The target is a DUF3168 domain-containing protein from Sphingomonadales.

Target sequence: MLADAIFQRLSGYAGLSALVGSRIYPSRAADGAGTPYVVHSEAAPIDQVPDLDGVGDLVEVRVQVDAWAETAITARQVGDQVRAALDDFTGTVGGVAIAHVTIAGGFDDYDADVSPILYRRTTDFTVTMNV

Starting minibinder sequence: SEEEKKKYGEKILKYKKEMYDIAEEAYKKFPDISELKLIYDTHKEDYEDFEKKVKNGDVDFGGYEPESMYQIFKMIKEGFKNYIKEKVEDLENN

Predicted structure:
């Protein structure tokens, strides 16, 4: 449910899809995926947040989005588009009413266990949504 | 059905070809703009890889019904077209 909404929001954000094409994957990239690409991962909802009436059907979900590329500069370009697509977003997408999205953190690193070496810009989001 | 998968795989391939052609035209007009080269390389590869999957009957719809994935790609293609048009216009004016 939320994973489909994240996929549709990211895929529909033209600045991002221009850089990665259709390479936006839930959980892990397809075997043999070309670069650059994006992976998004959603935690199970465990928190309820009261709405304005004090009894809420709102939950917070942690979402991690990884931008992967063969250079650090490209990974950062892709990751910046991920942030533009999701930071402060509100709306209904993929059948999910997203109340707010905030950046909770992020980091840059690389995976030296693959050839060529892949660089990553990771952004962690807190997504508040109606359930 | 296998008939729907083939039908919508071919329709999605046409959208990927359109995006590849748009990316190529923009890159050829401004060959020194590195972002346009990245966009061109990405969409060329995306189209060519998907063409092989359509030919081999190996299209992955990611758990979506084929028609649903087709509608998603229809929206992606329209957004891409408008995005590249705006980017090219900005380059022409600067």
């Amino acid at each position: 449910m939320l994973a489909d909404a994240i996929f549709q929001r990211l895929s529909g954000y033209a600045g991002l899809s221009a850089l990665v094409g259709s390479r936006i994957y839930p959980s892990r990239a397809a075997d043999g995926a070309g670069t650059p690409y994006v992976v998004h991962s959603e935690a199970a909802p465990i928190d309820q947040v009261p709405d304005l009436d004090g009894v809420g059907d709102l939950v917070e979900v942690r979402v991690q989005v990884d931008a992967w590329a063969e250079t650090a500069i490209t990974a950062r370009q892709v990751g910046d588009q991920v942030r533009a697509a999701l930071d402060d977003f509100t709306g209904t997408v993929g059948g999910v009413a997203i109340a707010h999205v905030t950046i909770a953190g992020g980091f840059d690193d690389y995976d030296a266990d693959v050839s060529p070496i892949l660089y990553r810009r990771t952004t962690d989001f807190t997504v508040t949504m109606n359930v | 059905s296998e008939e729907e998968k083939k039908k919508y795989g071919e329709k999605i391939l046409k959208y990927k070809k359109e995006m590849y052609d748009i990316a190529e035209e923009a890159y050829k007009k401004f060959p020194d703009i590195s972002e346009l080269k990245l966009i061109y390389d990405t969409h060329k590869e995306d189209y060519e890889d998907f063409e092989k999957k359509v030919k081999n009957g190996d299209v992955d719809f990611g758990g979506y019904e084929p028609e649903s994935m087709y509608q998603i790609f229809k929206m992606i293609k329209e957004g891409f077209k408008n995005y590249i048009k705006e980017k090219v216009e900005d380059l022409e004016n600067n």

Every structure and binding effect we discuss is predicted by computation, and none has been measured in a laboratory.

## Candidate 1: E45Y+I72Q+Y83D

Here's what E45Y+I72Q+Y83D does to the starting binder: it sharply lowers predicted affinity. Originally, binder E45 forms a salt bridge with target R23, I72 rests against target F7 and Q8, and Y83 covers target A14, G15 and A18. Afterward, the binder cannot be placed reliably. Losing a charge pair while making two packing residues polar is a plausible cause, though we can't divide the blame. The starting design remains the current lead.

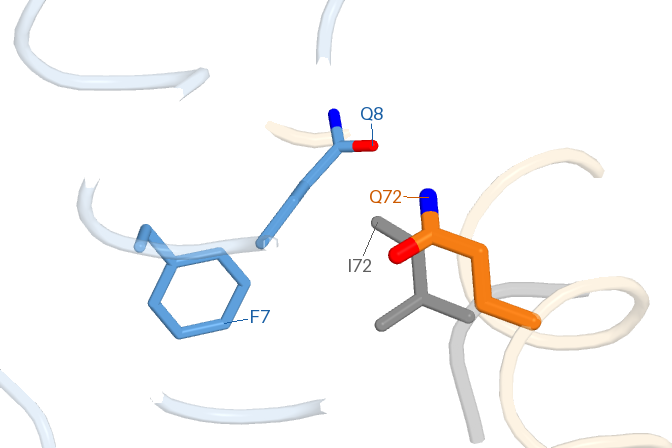
I72Q is laid onto the earlier pose, with the old side chain in gray, the new one in orange and target F7 and Q8 in blue. Only one of the repeated predictions is pictured each time, with dashes for its possible hydrogen bonds; the text goes by what most predictions agree on, which may be fewer bonds.

## Candidate 2: G79A

Predicted binding under G79A is essentially preserved. G79, in the binder's third helix, only grazes target A14, and alanine does the same. There seems to be room for a methyl group but little for it to grip, so we keep glycine.

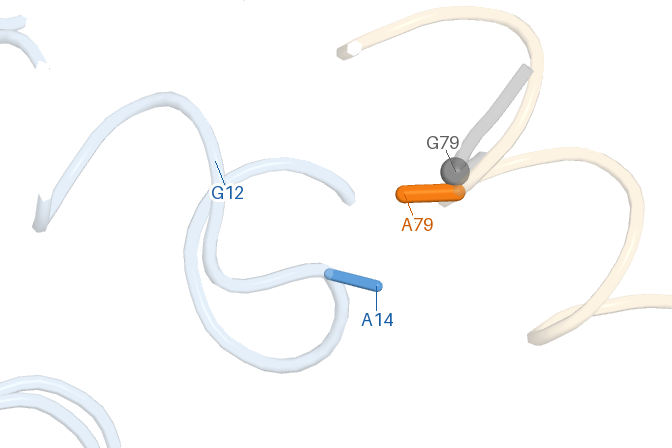
G79A is shown with target G12 and A14.

## Candidate 3: E35D

In the modelled complex, the E35D variant binds less favorably than the current lead. E35, in the binder's second helix, brushes target L19. The shorter aspartate instead hydrogen-bonds to target Q77, while binder L38 loses its contact with target P36. The new bond may not repay the lost packing, and we keep E35.

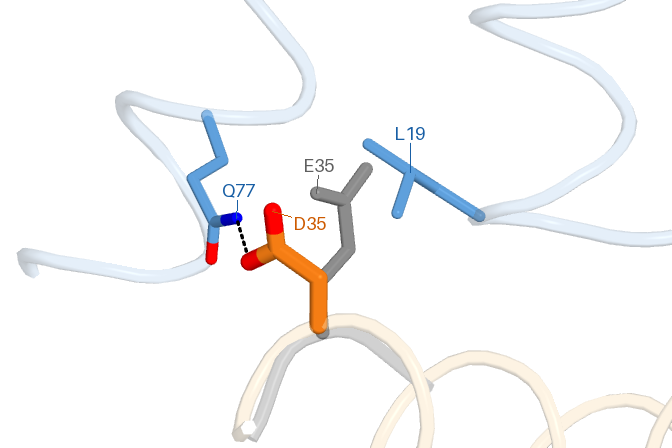
E35D is shown with target L19 and Q77.

## Candidate 4: H43K

The predicted outcome of H43K is a greatly destabilized complex. Binder H43, in the second helix, hydrogen-bonds to the backbone of target S17 and A18 and leans on A18. With lysine, no dependable arrangement emerges. A long, charged side chain may be poorly accommodated so close to this small, uncharged patch. H43 stays.

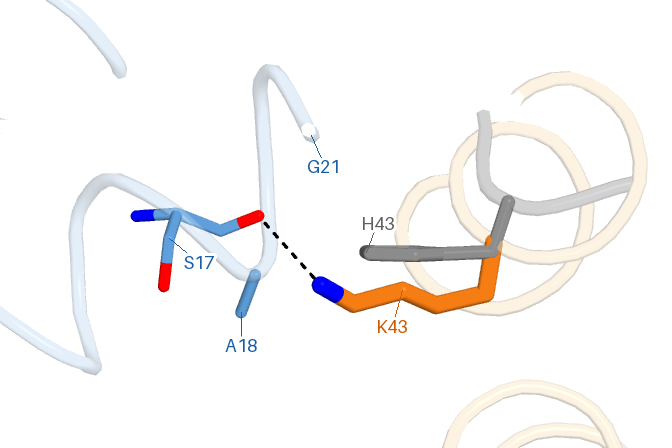
H43K is shown with target S17, A18 and G21.

## Candidate 5: E45L+F80H

Here's what E45L+F80H does: it lowers predicted affinity by a wide margin. Leucine cannot reproduce binder E45's salt bridge to target R23, and histidine puts a more polar ring where binder F80, in the third helix, meets target A18. Either change could explain why the binder's placement becomes uncertain. We take neither forward.

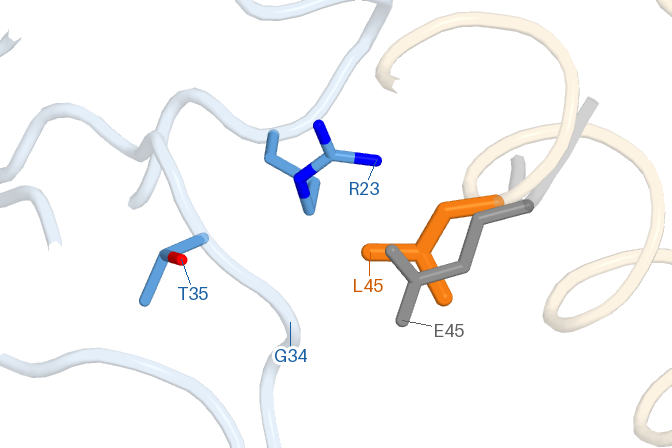
E45L is shown with target R23, G34 and T35.

## Candidate 6: I76S

Binding under I76S is predicted to be impaired. Binder I76 sits in the third helix, against target S11. Serine trades that packing for a hydrogen bond to the S11 backbone. A polar group must give up water to make such a bond, so the gain may be too small to replace the nonpolar contact. The current lead stands.

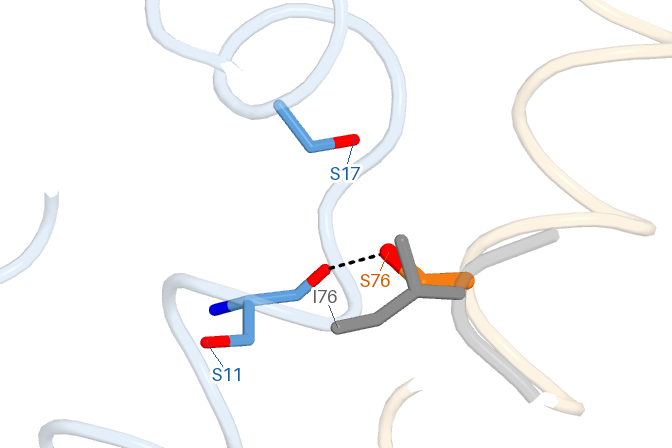
I76S is shown with target S11 and S17.

## Candidate 7: H43I+Y64R

In the computed complex, H43I+Y64R binds about as favorably as the current lead. Binder Y64, in a loop, hydrogen-bonds to target D4 and lies against F7. Arginine keeps the F7 contact and makes a salt bridge with D4. Meanwhile, binder I43 loses histidine's backbone hydrogen bonds and only skims target S17, A18 and G21. Binder D46 gains packing with target G21 and S22, plus a bond to the S22 backbone.

Gains and losses may cancel here. We adopt neither substitution, but notice that histidine at 43 is dispensable, at least in this combination.

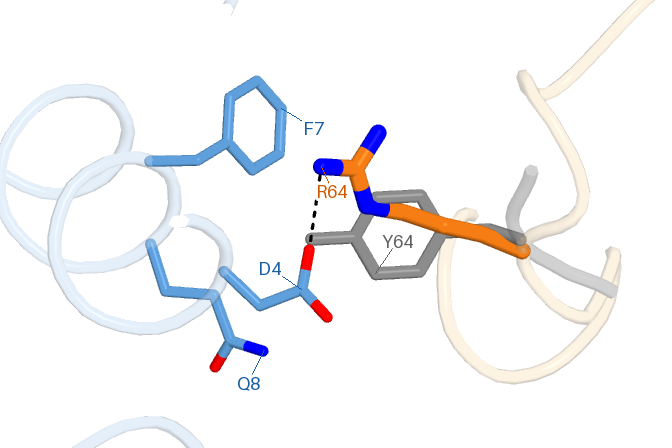
Y64R is shown with target D4, F7 and Q8.

## Candidate 8: K5E+S68K

The predicted outcome of K5E+S68K is a more stable complex. Position 5, in the binder's first helix, has no lasting contact with the target before or after. In the third helix, S68 has none either, and the longer lysine just reaches target Q8. So faint a contact hardly explains the gain. The redistribution of charge may help, but we can't credit either substitution alone. Both enter the current lead.

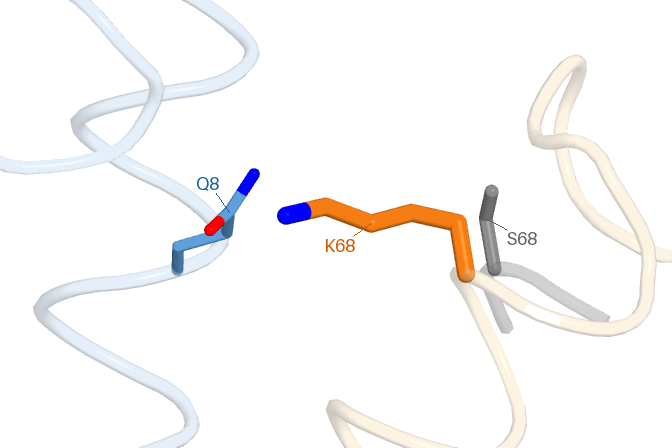
S68K is shown with target Q8.

## Candidate 9: F73R

Here's what F73R does to this binder: it raises predicted affinity. In the current lead, F73 of the third helix makes only glancing contact with target S22, whereas arginine settles against it. A flexible side chain with a polar tip probably suits this loop serine better than a rigid, nonpolar ring. This substitution comes alone, so it earns the credit, and we carry it forward.

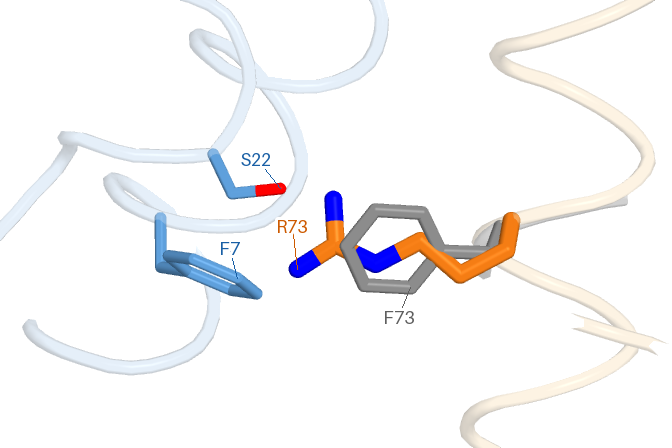
F73R is shown with target F7 and S22.

## Candidate 10: Y64W+M69L+F80L

Predicted binding under Y64W+M69L+F80L is severely impaired. At binder position 64, tryptophan keeps the contact with target F7 and loses the hydrogen bond to D4, reaching instead to P26 and the backbone of I24. Binder M69 rests on target F7, which L69 scarcely reaches, while L80 still meets target A18.

The whole binder shifts. Its D46 and K68 gain salt bridges to target R23 and D4, but its L38, I39 and H43 lose packing against target P36, L19 and A18, respectively. The new contacts apparently fail to compensate for a less well seated second helix. We discard all three substitutions.

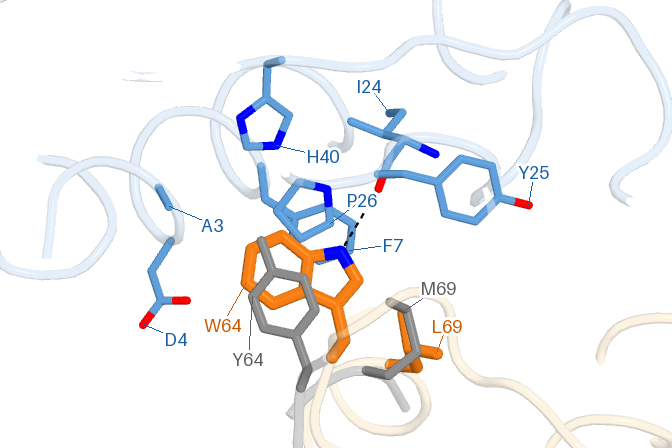
Y64W and M69L are shown with the old binder laid onto the new pose, near target residues including D4, F7, I24 and P26.

## Candidate 11: N56K+I76V+K77Y

In the modelled complex, N56K+I76V+K77Y binds more favorably than the current lead. Binder positions 56 and 77, in the second and third helices, make no persistent target contact in either form. V76 retains the packing against target S11, and binder M75 now meets target G12.

Valine is smaller than isoleucine but, unlike serine, still nonpolar, so it may let the helix settle closer. The other two substitutions could also contribute indirectly. All three join the current lead.

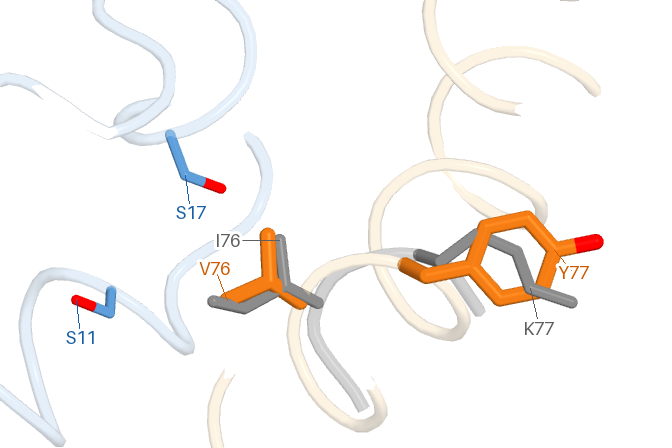
I76V and K77Y are shown with target S11 and S17.

## Candidate 12: K16A+Y64F

The predicted outcome of K16A+Y64F is a complex about as stable as before. Two hydrogen bonds disappear: one from K16, in the binder's first helix, to target S22, and one from binder Y64 to target D4. However, F64 still lies against target D4 and F7 and adds Q8, while binder D46 gains packing and a backbone bond at target S22. Either the lost bonds matter little or these contacts make up for them. We keep the current lead.

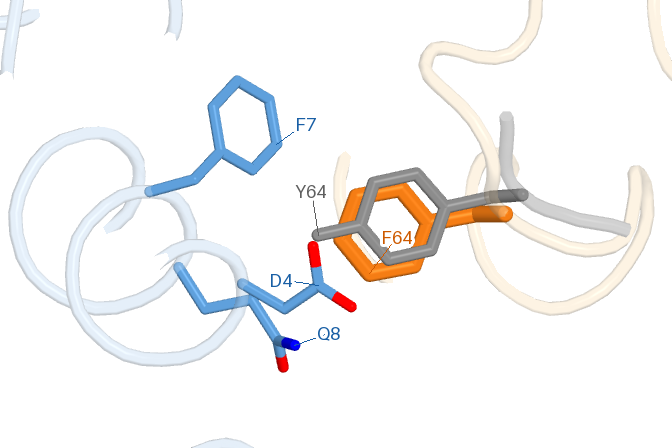
Y64F is shown with target D4, F7 and Q8.

## Candidate 13: V76L+F80M

Here's what V76L+F80M does: it cuts predicted affinity steeply. Binder V76 and F80 lie a helical turn apart, against target S11 and A18, and with both replaced we get no trustworthy placement. The new residues are still hydrophobic, which suggests that shape matters at one or both sites. Leucine branches farther from the backbone, and methionine lacks the flat ring. Neither is kept.

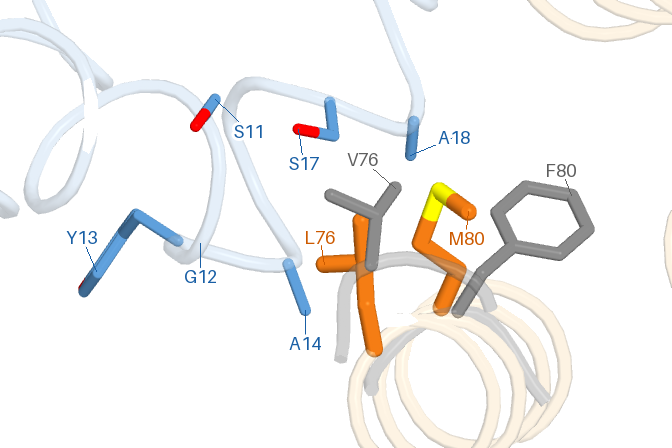
V76L and F80M are shown with target S11, G12, Y13, A14, S17 and A18.

## Candidate 14: E35N+E45A+Y83A

Binding under E35N+E45A+Y83A is expected to be greatly impaired. In the current lead, E35 rests on target L19, E45 pairs with target R23, and Y83 spans target A14, G15 and A18. The substitutions shorten all three side chains and remove two charges, and the bound arrangement becomes uncertain. Several losses may add up here, and we keep the original residues.

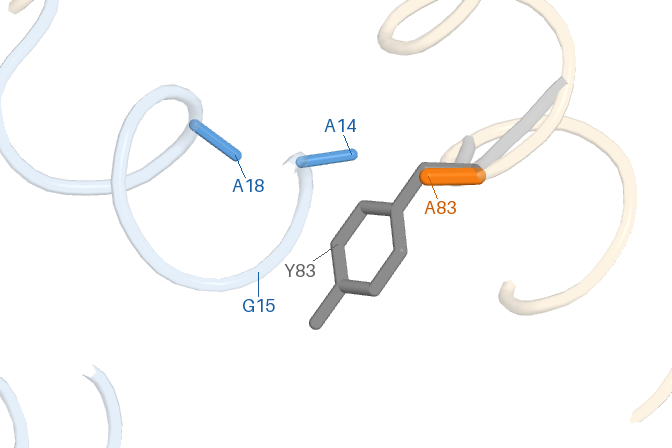
Y83A is laid onto the earlier pose beside target A14, G15 and A18.

## Candidate 15: Y83Q

In the computed complex, Y83Q binds far less favorably than the current lead. Tyrosine, in the binder's third helix, covers target A14, G15 and A18. Glutamine holds no consistent contact, and the binder sits in a different orientation. Those small target residues probably offer a shallow surface that suits a broad ring. That reading also fits the earlier combinations with aspartate or alanine here. Y83 stays.

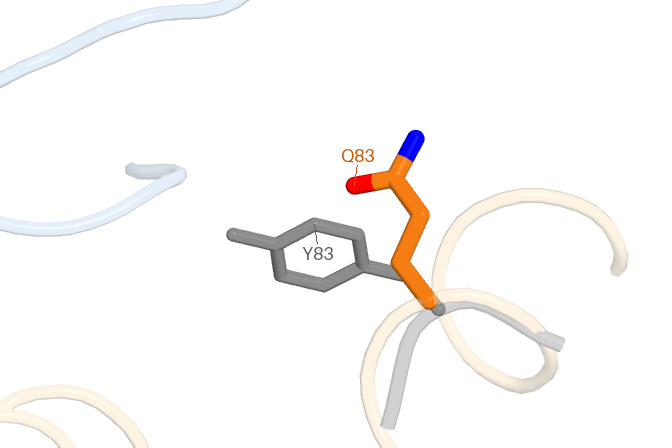
Y83Q is shown with the old binder laid onto the new pose and no target residue near enough to draw.

## Candidate 16: H43F+D46M+M75H

The predicted outcome of H43F+D46M+M75H is a less stable complex. In the current lead, H43 lightly touches target S17, A18 and G21, D46 hydrogen-bonds to target S22, and M75 meets target G12. The variant docks differently: F43 meets target I103, M46 meets target D88, and H75 lies against target V49 and P50 while hydrogen-bonding to E60. The substitutions may spoil the fit at the original site, though we can't say which is responsible. None is kept.

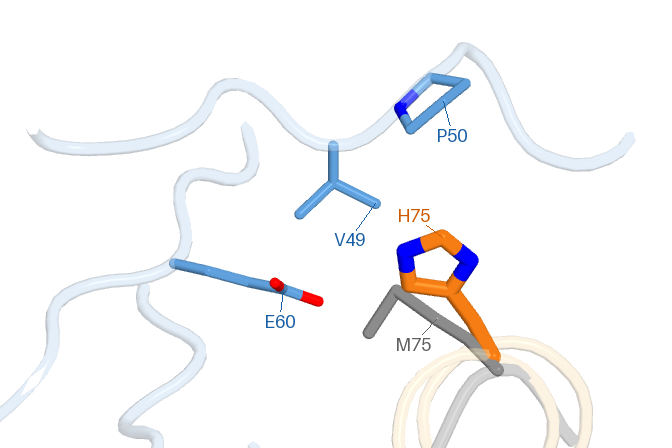
M75H is shown with the old binder laid onto the new pose, beside target V49, P50 and E60.

## What this target asks of a binder

The best design overall is candidate 11, which carries K5E+N56K+S68K+F73R+I76V+K77Y. It is predicted to bind far better than the starting design, and its interface is modelled with confidence.

Final sequence: SEEEEKKYGEKILKYKKEMYDIAEEAYKKFPDISELKLIYDTHKEDYEDFEKKVKKGDVDFGGYEPEKMYQIRKMVYEGFKNYIKEKVEDLENN

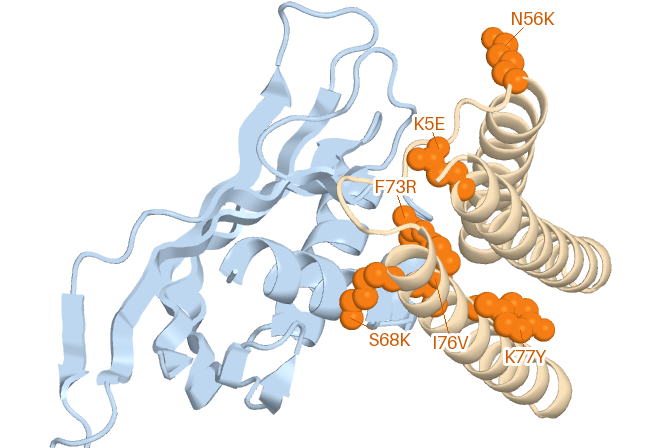
The whole final complex is shown with the target in pale blue, the binder in pale orange and the side chains that differ from the start as orange spheres.

The predictions favor a binder whose second and third helices cover the target's helical surface from F7 to V20. On the third helix, they favor aromatic rings at 80 and 83 over the patch around target A18, with the clearest evidence for Y83. They also favor a compact, nonpolar residue at 76 against target S11, and arginine over phenylalanine at 73 beside target S22. Binder M69, I72 and M75 supply nonpolar contact along target F7, Q8 and G12.

On the second helix, binder E35, L38, I39 and T42 gather around target L19, with T42 bonding to its backbone. Nearby, binder D46 bonds to target S22, and binder E45 pairs with target R23. Every candidate lacking E45 fares much worse, though each also has other substitutions. Binder loop position 64 covers target F7 and, in the combinations tried, accepts phenylalanine or arginine as well as tyrosine.

The predictions argue against removing the ring at binder position 83, placing lysine at 43, serine at 76 or aspartate at 35, and reshaping 76 and 80 together. Above all, they favor preserving the packing of these two helices over trading it for an extra hydrogen bond or salt bridge.